# A nanobody against an Actinokineospora anti-sigma factor antagonist

The site on this Actinokineospora anti-sigma factor antagonist posed a problem of mixed chemistry. Its helices and adjoining loops set leucine, isoleucine and valine beside hydroxyls, amides and charges. A binder had to cover the nonpolar surface without burying polar groups that would be left with no partner. All structures and binding outcomes described here came from prediction, with nothing measured.

Target sequence: MSAEPARLVVSHLAAVDGGHTVVLDGELDYQTAPDFVAVLDEIPVDDGARVDLDLAAVPFCDSAGIAALVRAYQLVNKGQGKLRVVAMDPRVRRTLELTGLAQLFTQP

Starting nanobody: QVQLQESGGGLVQAGGSLRLSCVASGRTFSIDNIVWFRQAPGKERKFVAAIFDDVKFFAESVKGRFTISRDNAKNTVHLQMNSLKPEDTAVYYCHSFDFERMEPYWGKGTQVTVSS

Predicted complex (target, then binder):
């Protein structure tokens, strides 16, 4: 049987209120992190953008995936914006908590 | 059997500087991610700064005053603390996470006291 479709699907949705939502579906790891970063690079963050990450459909995230999330945070903050993770799988939440980095991504 | 050891704490006057070090020993895994926390008496442990690969992060309360760097040859991360204030008084802990074992590691902490 052939493999499943793409291991990570990244969707960028411009919210009605002018914010941005990025939805990840699949595994966020060394092989897929570049796809996530590519989408982030296209978001206009220079004017204080609000960016919400939805990771509810991400069941696995390795160290490269965490590094990509960290880079997303830095990119948005560099533009005086705010990045937050608005949903996540419990397994990824635990990983972020154990790394000590959860505070960077939690609201408000 | 990773062990983290903080050093460089002490008593300093407000406006002064201290440089904390976190040295990893035991297993020779990379010191790629270090998070600094601090805990004042009777308060919860709070995030201060982190270095994750080459990306650096700071709590808002320390931005512009603290810097962080890694010396891979000595398996050490440094937290340079400038323009210290009495509210920076706390025990400072370094923390690292081993992604292969999914295990957190904490140092024993080093006391920083800033007098006015």
């Amino acid at each position: 049987m052939s493999a499943e479709p793409a291991r990570l699907v990244v969707s960028h949705l411009a919210a009605v209120d002018g914010g941005h939502t990025v939805v990840l579906d699949g595994e966020l790891d060394y092989q897929t992190a570049p796809d996530f970063v590519a989408v982030l690079d296209e978001i206009p963050v220079d004017d204080g953008a609000r960016v919400d990450l939805d990771l509810a459909a991400v069941p696995f995230c390795d160290s490269a995936g965490i590094a990509a999330l960290v880079r997303a945070y830095q990119l948005v903050n560099k533009g005086q914006g705010k990045l937050r993770v608005v949903a996540m799988d419990p397994r990824v939440r635990r990983t972020l908590e154990l790394t000590g980095l959860a505070q960077l991504f939690t609201q408000p | 059997q990773v062990q983290l050891q903080e050093s460089g704490g002490g008593l300093v006057q407000a406006g002064g500087s201290l440089r904390l070090s976190c040295v990893a020993s035991g297993r020779t895994f990379s010191i790629d991610n270090i998070v600094w926390f601090r805990q004042a008496p009777g308060k919860e442990r709070k995030f201060v700064a982190a270095i994750f690969d080459d990306v650096k992060f700071f709590a808002e309360s320390v931005k512009g005053r603290f810097t962080i760097s890694r010396d891979n040859a000595k398996n050490t991360v440094h937290l340079q603390m400038n323009s210290l204030k009495p509210e920076d008084t706390a025990v400072y802990y370094c923390h690292s996470f081993d992604f292969e074992r999914m295990e957190p590691y904490w140092g024993k902490g080093t006391q920083v006291t800033v007098s006015s």

Residues are numbered sequentially along each chain, without an antibody numbering scheme, and substitutions always refer to the binder.

In the starting model, the binder's CDR2 laid Phe52, Val55 and Phe57 against the target helix carrying Ile66, Ala67 and Val70. CDR3 covered target Thr95, Leu98 and Thr99, while framework Phe37 and Phe47 met the target between Gly100 and Leu104. Each design was built on the running best and compared with it, beginning with this nanobody.

## The CDR2 and CDR3 aromatics

The first design combined F52Y, F97Y and F99Y, and its predicted binding was weaker than that of the starting nanobody. The original rings had lain against target residues including Ile66, Val70, Leu98 and Leu101. Added hydroxyls may have been costly to bury there, but the model found no reliable placement for the binder, so the cause stayed open.

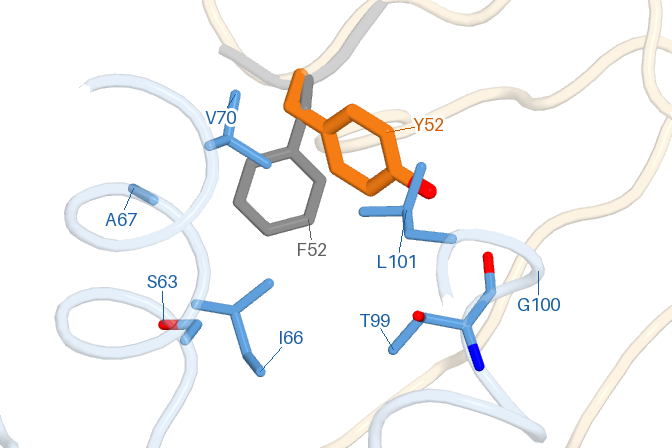
F52Y is laid onto the earlier pose near target Ile66, Ala67, Val70 and Leu101, with the old side chain gray, the new one orange and target residues blue. Dashes in these pictures mark polar contacts in a single prediction; some don't hold up in repeat predictions, and the text doesn't count them.

Binding was evaluated for D32K, K56T and F57L, which together were predicted to help greatly. Binder Leu57 kept the ring's contacts with target Val70, Tyr73 and Leu104, suggesting that this patch did not require an aromatic. Binder Thr56 grazed target Gln74, Lys32 made no lasting contact, and the backbone of framework Arg45 gained a hydrogen bond to target Gln103. No single change clearly explained the gain. All three were carried forward.

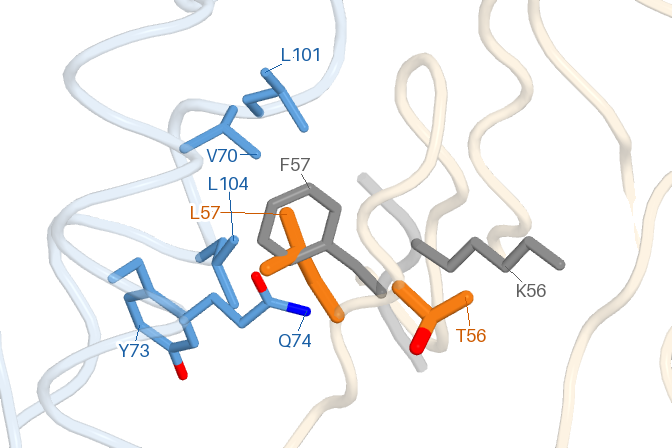
F57L and K56T are shown with target Val70, Tyr73, Gln74 and Leu104.

After A50S, V55I and F97W, predicted affinity was much lower, and the binding position became uncertain. Binder Ala50 had brushed target Leu101, Val55 had met Val70 and Gln74, and Phe97 had covered Leu98 and Thr99. Every replacement was larger, so crowding was one possible cause.

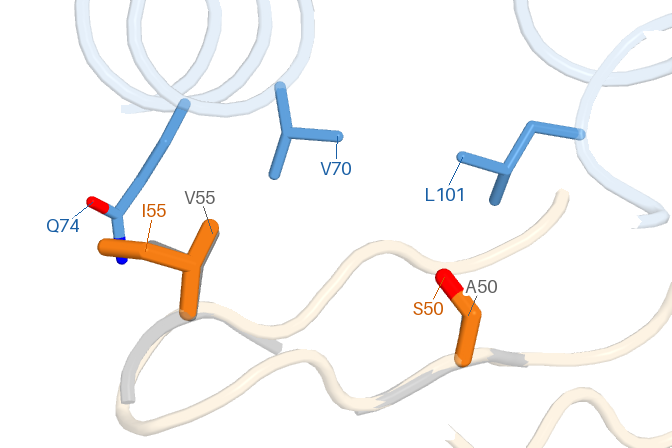
V55I and A50S are laid onto the earlier pose near target Val70, Gln74 and Leu101.

F52L, H95T and F99H together brought a large predicted impairment. Of the target residues that binder Phe52 had covered, Leu52 retained only Ala67. Binder Thr95 lost the histidine's hydrogen bond to the backbone of target Leu98, and His99 moved over to target Asp62. The shifted binder formed a salt bridge from Asp54 to target Arg71 and a hydrogen bond from Asn33 to target Ser63, but these apparently could not offset the lost packing and the lost framework bonds to target Gln103.

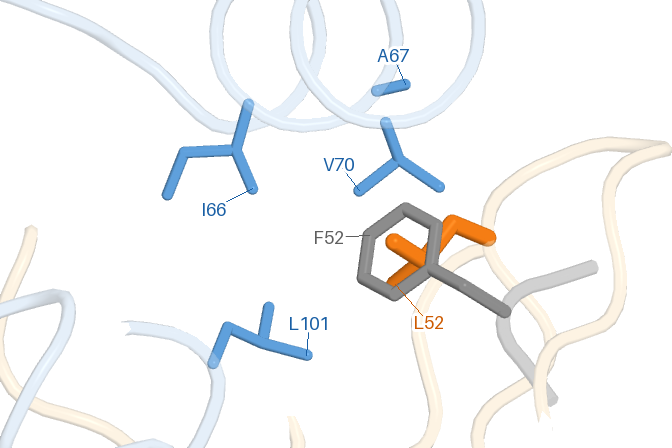
F52L is shown with target Ile66, Ala67, Val70 and Leu101.

## CDR3 at target Leu98 and the neighbouring CDR2 contacts

The design with I31L, F97L and P104E gave a large gain in predicted affinity. Binder Leu97 reached target Thr95 as well as Leu98 and Thr99, perhaps because a branched aliphatic chain fitted the helix better than a flat ring. Binder Glu104 stayed against target Leu98, and Leu31 remained off the interface. The framework gave up its bonds to target Gln103, while binder Phe47 gained target Leu101, Val35 gained Thr99, and the Lys32 backbone bonded to Ser63. This became the running best, with the credit undivided among its substitutions.

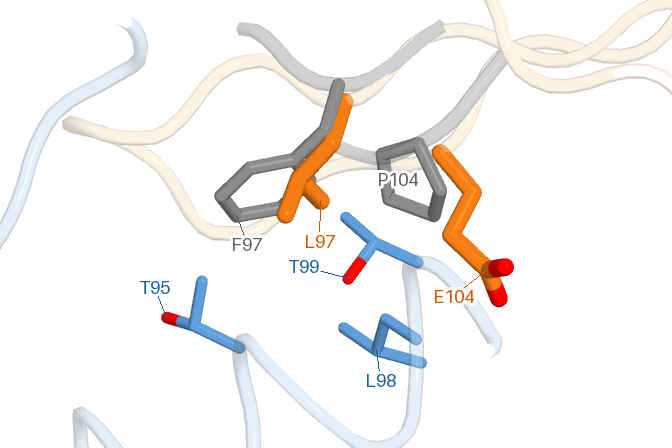
F97L and P104E are shown with target Thr95, Leu98 and Thr99, the old binder laid onto the new pose.

The next design carried V35I, F99I and E104G, and its modelled binding was far weaker than that of the running best. Binder Phe99 had been nestled among target Phe60, Asp62, Ser63, Ile66 and Thr95. The nanobody now docked differently, with Ile99 against target Ala67, Val70 and Arg71. Binder Gly104 left target Leu98, and Ile35 only skimmed Thr99. Removing the ring and the glutamate side chain may have loosened the hold of CDR3.

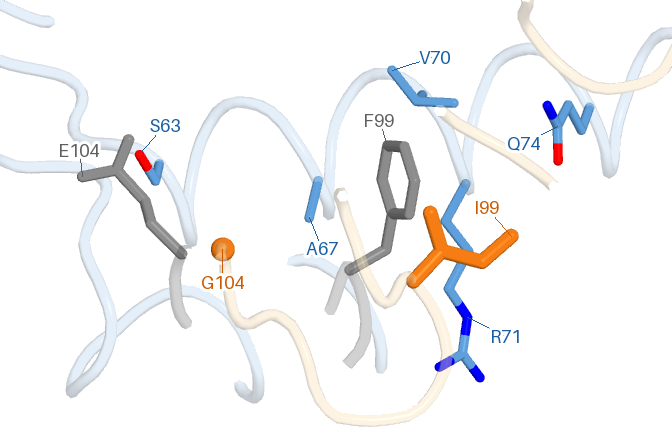
F99I and E104G are shown with target Ser63, Ala67, Val70 and Arg71, the old binder laid onto the new pose.

Taken together, F52L, V55I and E104Q were predicted to hurt binding badly, and no dependable complex emerged. Binder Phe52 had bridged the target helices, from Ile66 and Ala67 to Thr99 and Leu101, a span that leucine might not cover. Isoleucine also added bulk where binder Val55 met target Ala67 and Val70, while the glutamine removed a charge beside target Leu98.

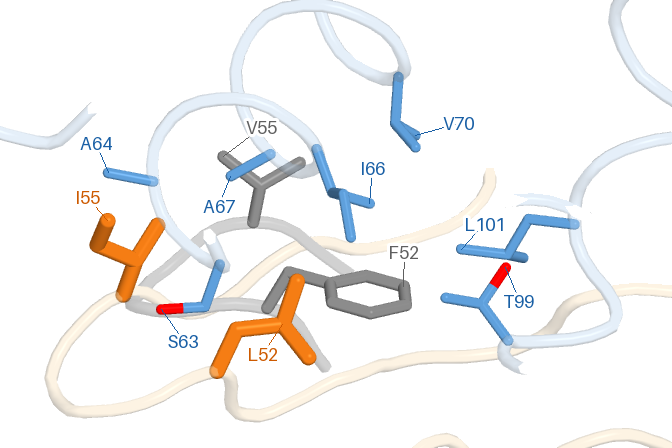
F52L and V55I are shown with target Ile66, Ala67, Val70, Thr99 and Leu101.

After N33S, F52H and F99Q, computed affinity was far lower and the binder could not be placed with confidence. Binder Asn33 had only brushed target Ser63, so the phenylalanines seemed the likelier source of the loss. Both gave way to polar side chains, which would be costlier to strip of water against target Phe60, Ile66 and Leu101.

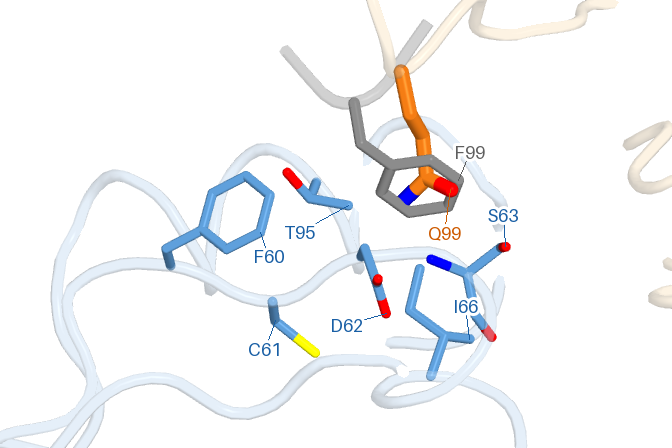
F99Q is shown with target Phe60, Asp62, Ser63, Ile66 and Thr95.

## CDR2 between target Ser63 and Gln74

N33G, L57E and E100R yielded a predicted improvement. Binder Glu57 kept the leucine's contacts with target Val70 and Leu104, added Leu101, and hydrogen bonded to Gln74. Glutamate plausibly suited this border because its methylenes could rest on nonpolar surface while its carboxylate found a donor. Binder Arg100 lay against target Phe60 as the glutamate had, and Gly33 still only grazed Ser63. The three were kept together as the new running best.

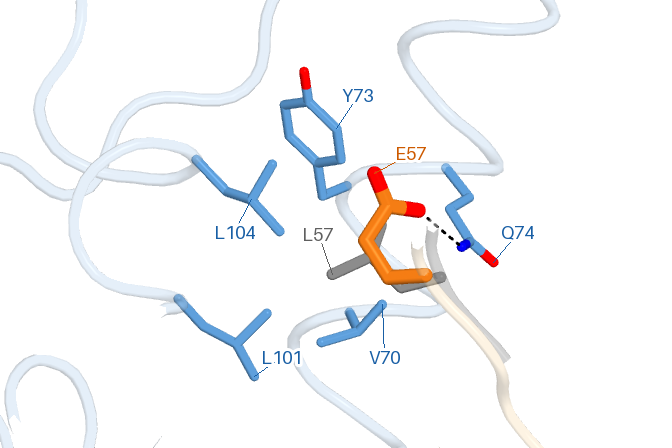
L57E is shown with target Val70, Gln74, Leu101 and Leu104.

The design with T56I, E57W and L97D suffered a large loss of predicted affinity. Both the backbone of binder Thr56 and the side chain of Glu57 had bonded to target Gln74, and both bonds disappeared, with Trp57 bonding to the backbone of target Thr99 instead. Binder Asp97 traded packing against target Thr95 and Leu98 for a salt bridge to Arg94, and binder Phe52 lost target Leu101. The new polar contacts seemed a poor exchange.

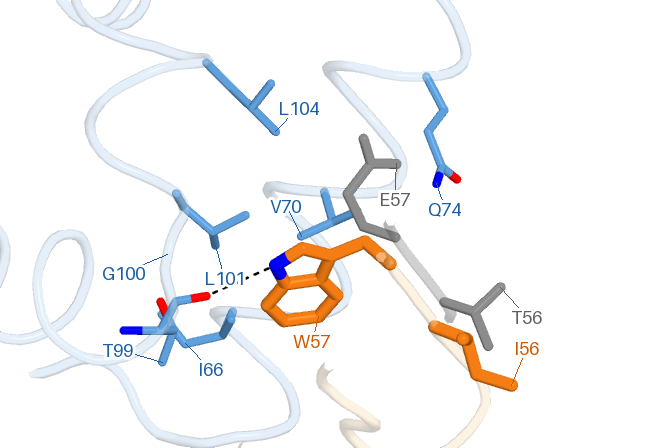
E57W and T56I are shown with target Val70, Gln74, Thr99 and Leu101.

With E57S, R100N and E104L, predicted binding was much weaker than that of the running best, and the model settled on no clear arrangement. Serine was probably too short to reach both target Val70 and Gln74 as binder Glu57 had. The other substitutions removed long, charged side chains from beside target Phe60 and Leu98, and could also have contributed.

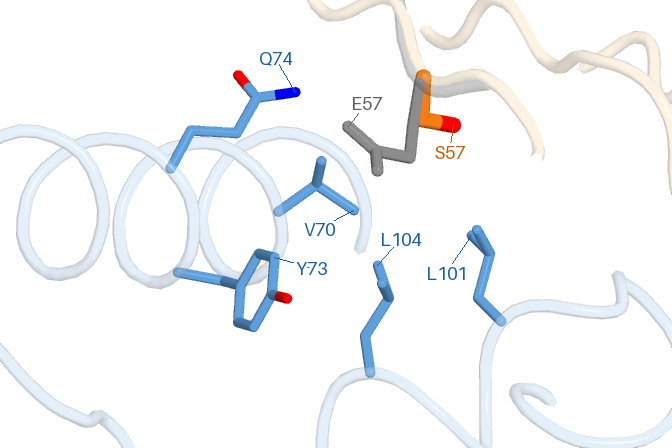
E57S is laid onto the earlier pose near target Val70, Gln74 and Leu104.

Binding was evaluated for F52W, D53T and T56S, which were predicted to hurt it severely and left the docking unresolved. Tryptophan may have overfilled the space that binder Phe52 occupied between the target helices. Binder Asp53 had hydrogen bonded to target Ser63 and rested against Ala64, a role that neutral threonine might not reproduce. The change at binder position 56 was milder, since its bond to target Gln74 used the backbone.

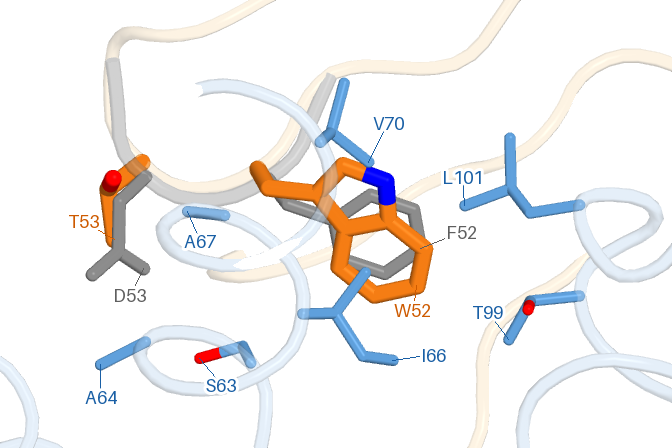
F52W and D53T are laid onto the earlier pose near target Ser63, Ala64, Ile66 and Leu101.

After V35M, D53E and L97K, expected affinity was far lower, again without a trustworthy complex. Glutamate kept the charge of binder Asp53 but may have overshot target Ser63. Methionine lengthened the binder side chain beside target Thr99, and lysine put a positive charge by target Leu98, with Arg94 nearby.

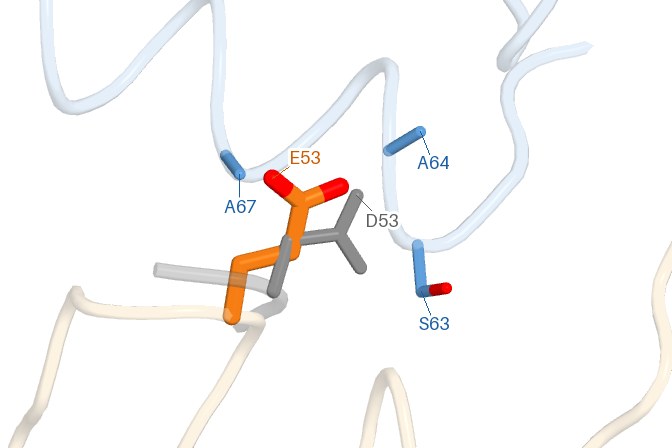
D53E is shown with target Ser63, Ala64 and Ala67.

## CDR3 from the Phe60 loop to the Thr95 helix of the target

D54L, L97V and F99Q amounted to a predicted impairment. Binder Gln99 stayed in the ring's niche and even hydrogen bonded to target Ser63, but binder Asp53 lost its own bond to that serine. The shorter Val97 held target Leu98 without reaching Thr95, which binder Met102 also released. Binder position 54 made no steady contact before or after. Thinner coverage of the target helix may have accounted for the loss.

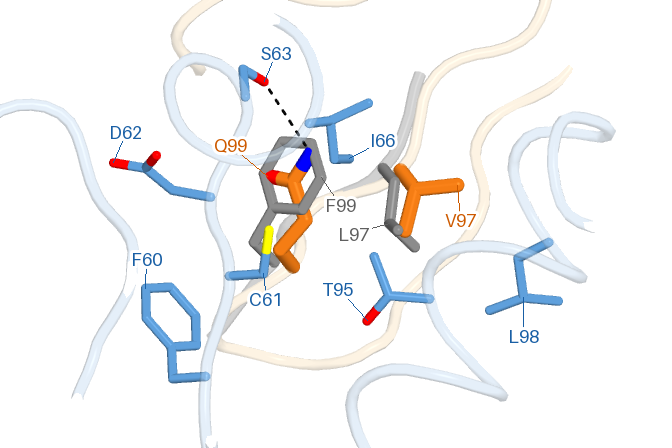
F99Q and L97V are shown with target Phe60, Ser63, Thr95 and Leu98.

The design with K32N, M102L and E104Q came out at about parity in predicted affinity, and the running best stayed in place. Binder Leu102 kept the methionine's contacts with target Arg94 and Thr95 and added Leu98. Binder Gln104 still lay against target Leu98, and Asn32 grazed Ser63 as lysine had. Neither the charge at binder position 32 nor that at 104 appeared essential.

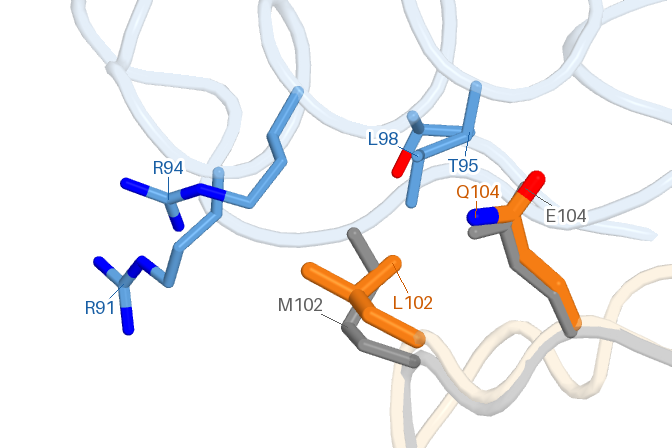
M102L and E104Q are shown with target Arg94, Thr95 and Leu98.

The V55L, R100V and M102S design was predicted to bind far more weakly than the running best, with no well-defined position on the target. Leucine, like isoleucine earlier, may have crowded the spot where binder Val55 met target Ala67 and Val70. The shortened CDR3 side chains would also have offered less surface to target Phe60, Arg94 and Thr95.

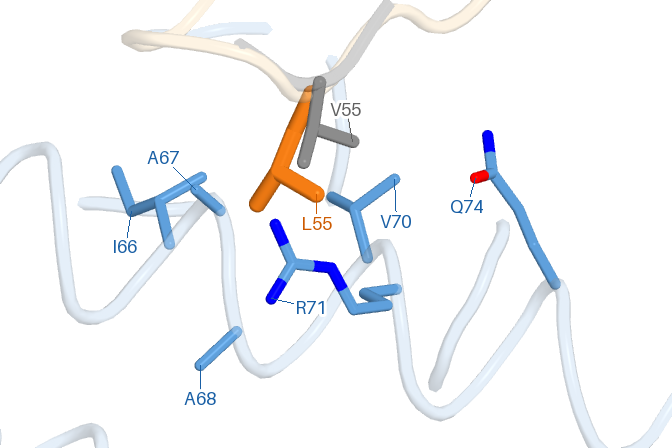
V55L is laid onto the earlier pose near target Ala67, Val70 and Arg71.

F58Y, L97Y and M102L were together predicted to hurt binding. Binder Tyr97 still touched target Thr95 and Leu98, and position 58 remained away from the target, but Leu102 lost its hold on target Arg94 and Thr95. Because that leucine had made these contacts when paired with Leu97, the bulkier tyrosine may have displaced it.

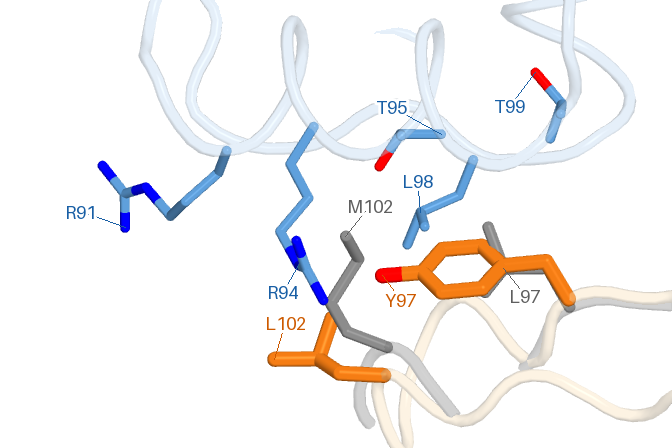
L97Y and M102L are shown with target Arg94, Thr95 and Leu98.

After D53N, F99Y and R100D, modelled affinity was much lower and the complex was poorly determined. Asparagine removed the binder charge that had faced target Ser63, and tyrosine added a hydroxyl within the niche by target Phe60. Binder Asp100 also brought a short acidic side chain toward the loop carrying target Asp62. Any of these could have been responsible.

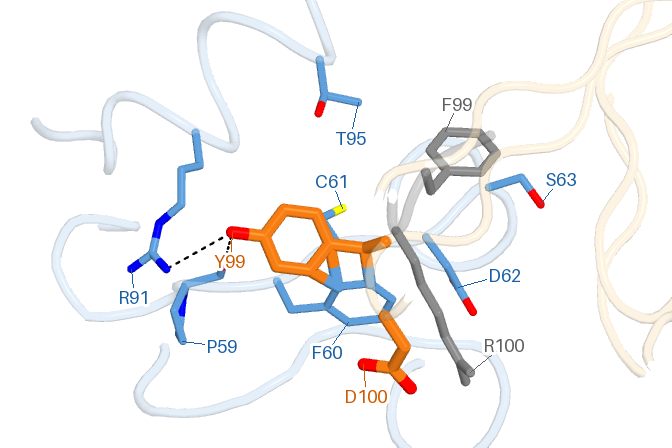
F99Y and R100D are shown with target Phe60, Asp62, Ser63 and Thr95.

F52Y, V55L and F99N produced a large predicted impairment, with no credible docking. Both binder phenylalanines that flanked target Ile66 became more polar, and the side chain facing target Ala67 and Val70 grew. The result matched earlier losses involving these positions, without separating their effects.

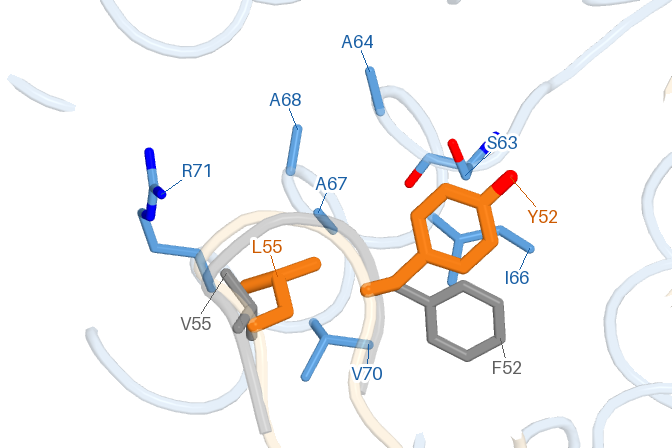
F52Y and V55L are laid onto the earlier pose near target Ile66, Ala67 and Val70.

## What this target wants from a binder

The best design overall was the one formed by adding N33G, L57E and E100R. Relative to the start it carried I31L, D32K, N33G, K56T, F57E, F97L, E100R and P104E, and it was predicted to bind far more strongly, through a confidently modelled interface.

Best design: QVQLQESGGGLVQAGGSLRLSCVASGRTFSLKGIVWFRQAPGKERKFVAAIFDDVTEFAESVKGRFTISRDNAKNTVHLQMNSLKPEDTAVYYCHSLDFRRMEEYWGKGTQVTVSS

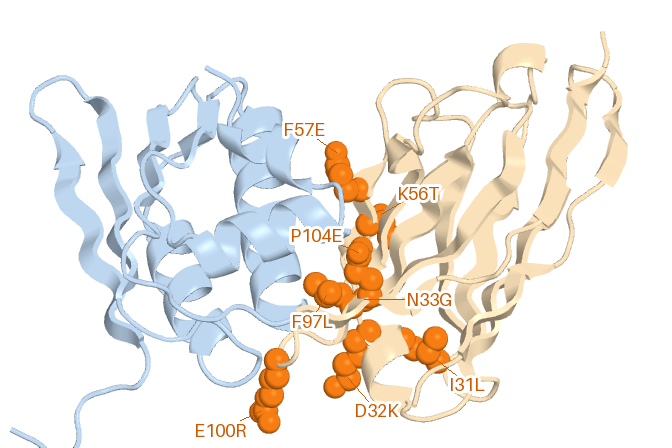
The whole final complex is shown with the target pale blue, the binder pale orange and side chains that differ from the start as orange spheres.

The predictions favored phenylalanine at binder position 52, between the target helices, and at 99, against target Phe60, Ile66 and Thr95. They favored compact valine at 55, facing target Ala67 and Val70, and leucine at 97, over target Thr95 and Leu98. Binder Val35, Phe37 and Phe47 completed the nonpolar cover along target Thr99 to Leu101.

Around that core, the predictions favored polar groups with a partner in reach: binder Asp53 for target Ser63, and Glu57 and the Thr56 backbone for target Gln74. Long side chains suited the rim, with binder Arg100 on target Phe60, methionine or leucine at 102, and glutamate or glutamine at 104.

The changes to avoid were any of those tried at binder Phe52, Asp53 or Phe99, extra bulk at 35 or 55, and charged or large aromatic residues at 97. A new salt bridge did not rescue predicted binding when packing was lost. Because every design changed several residues at once, these preferences remained inferences from combinations.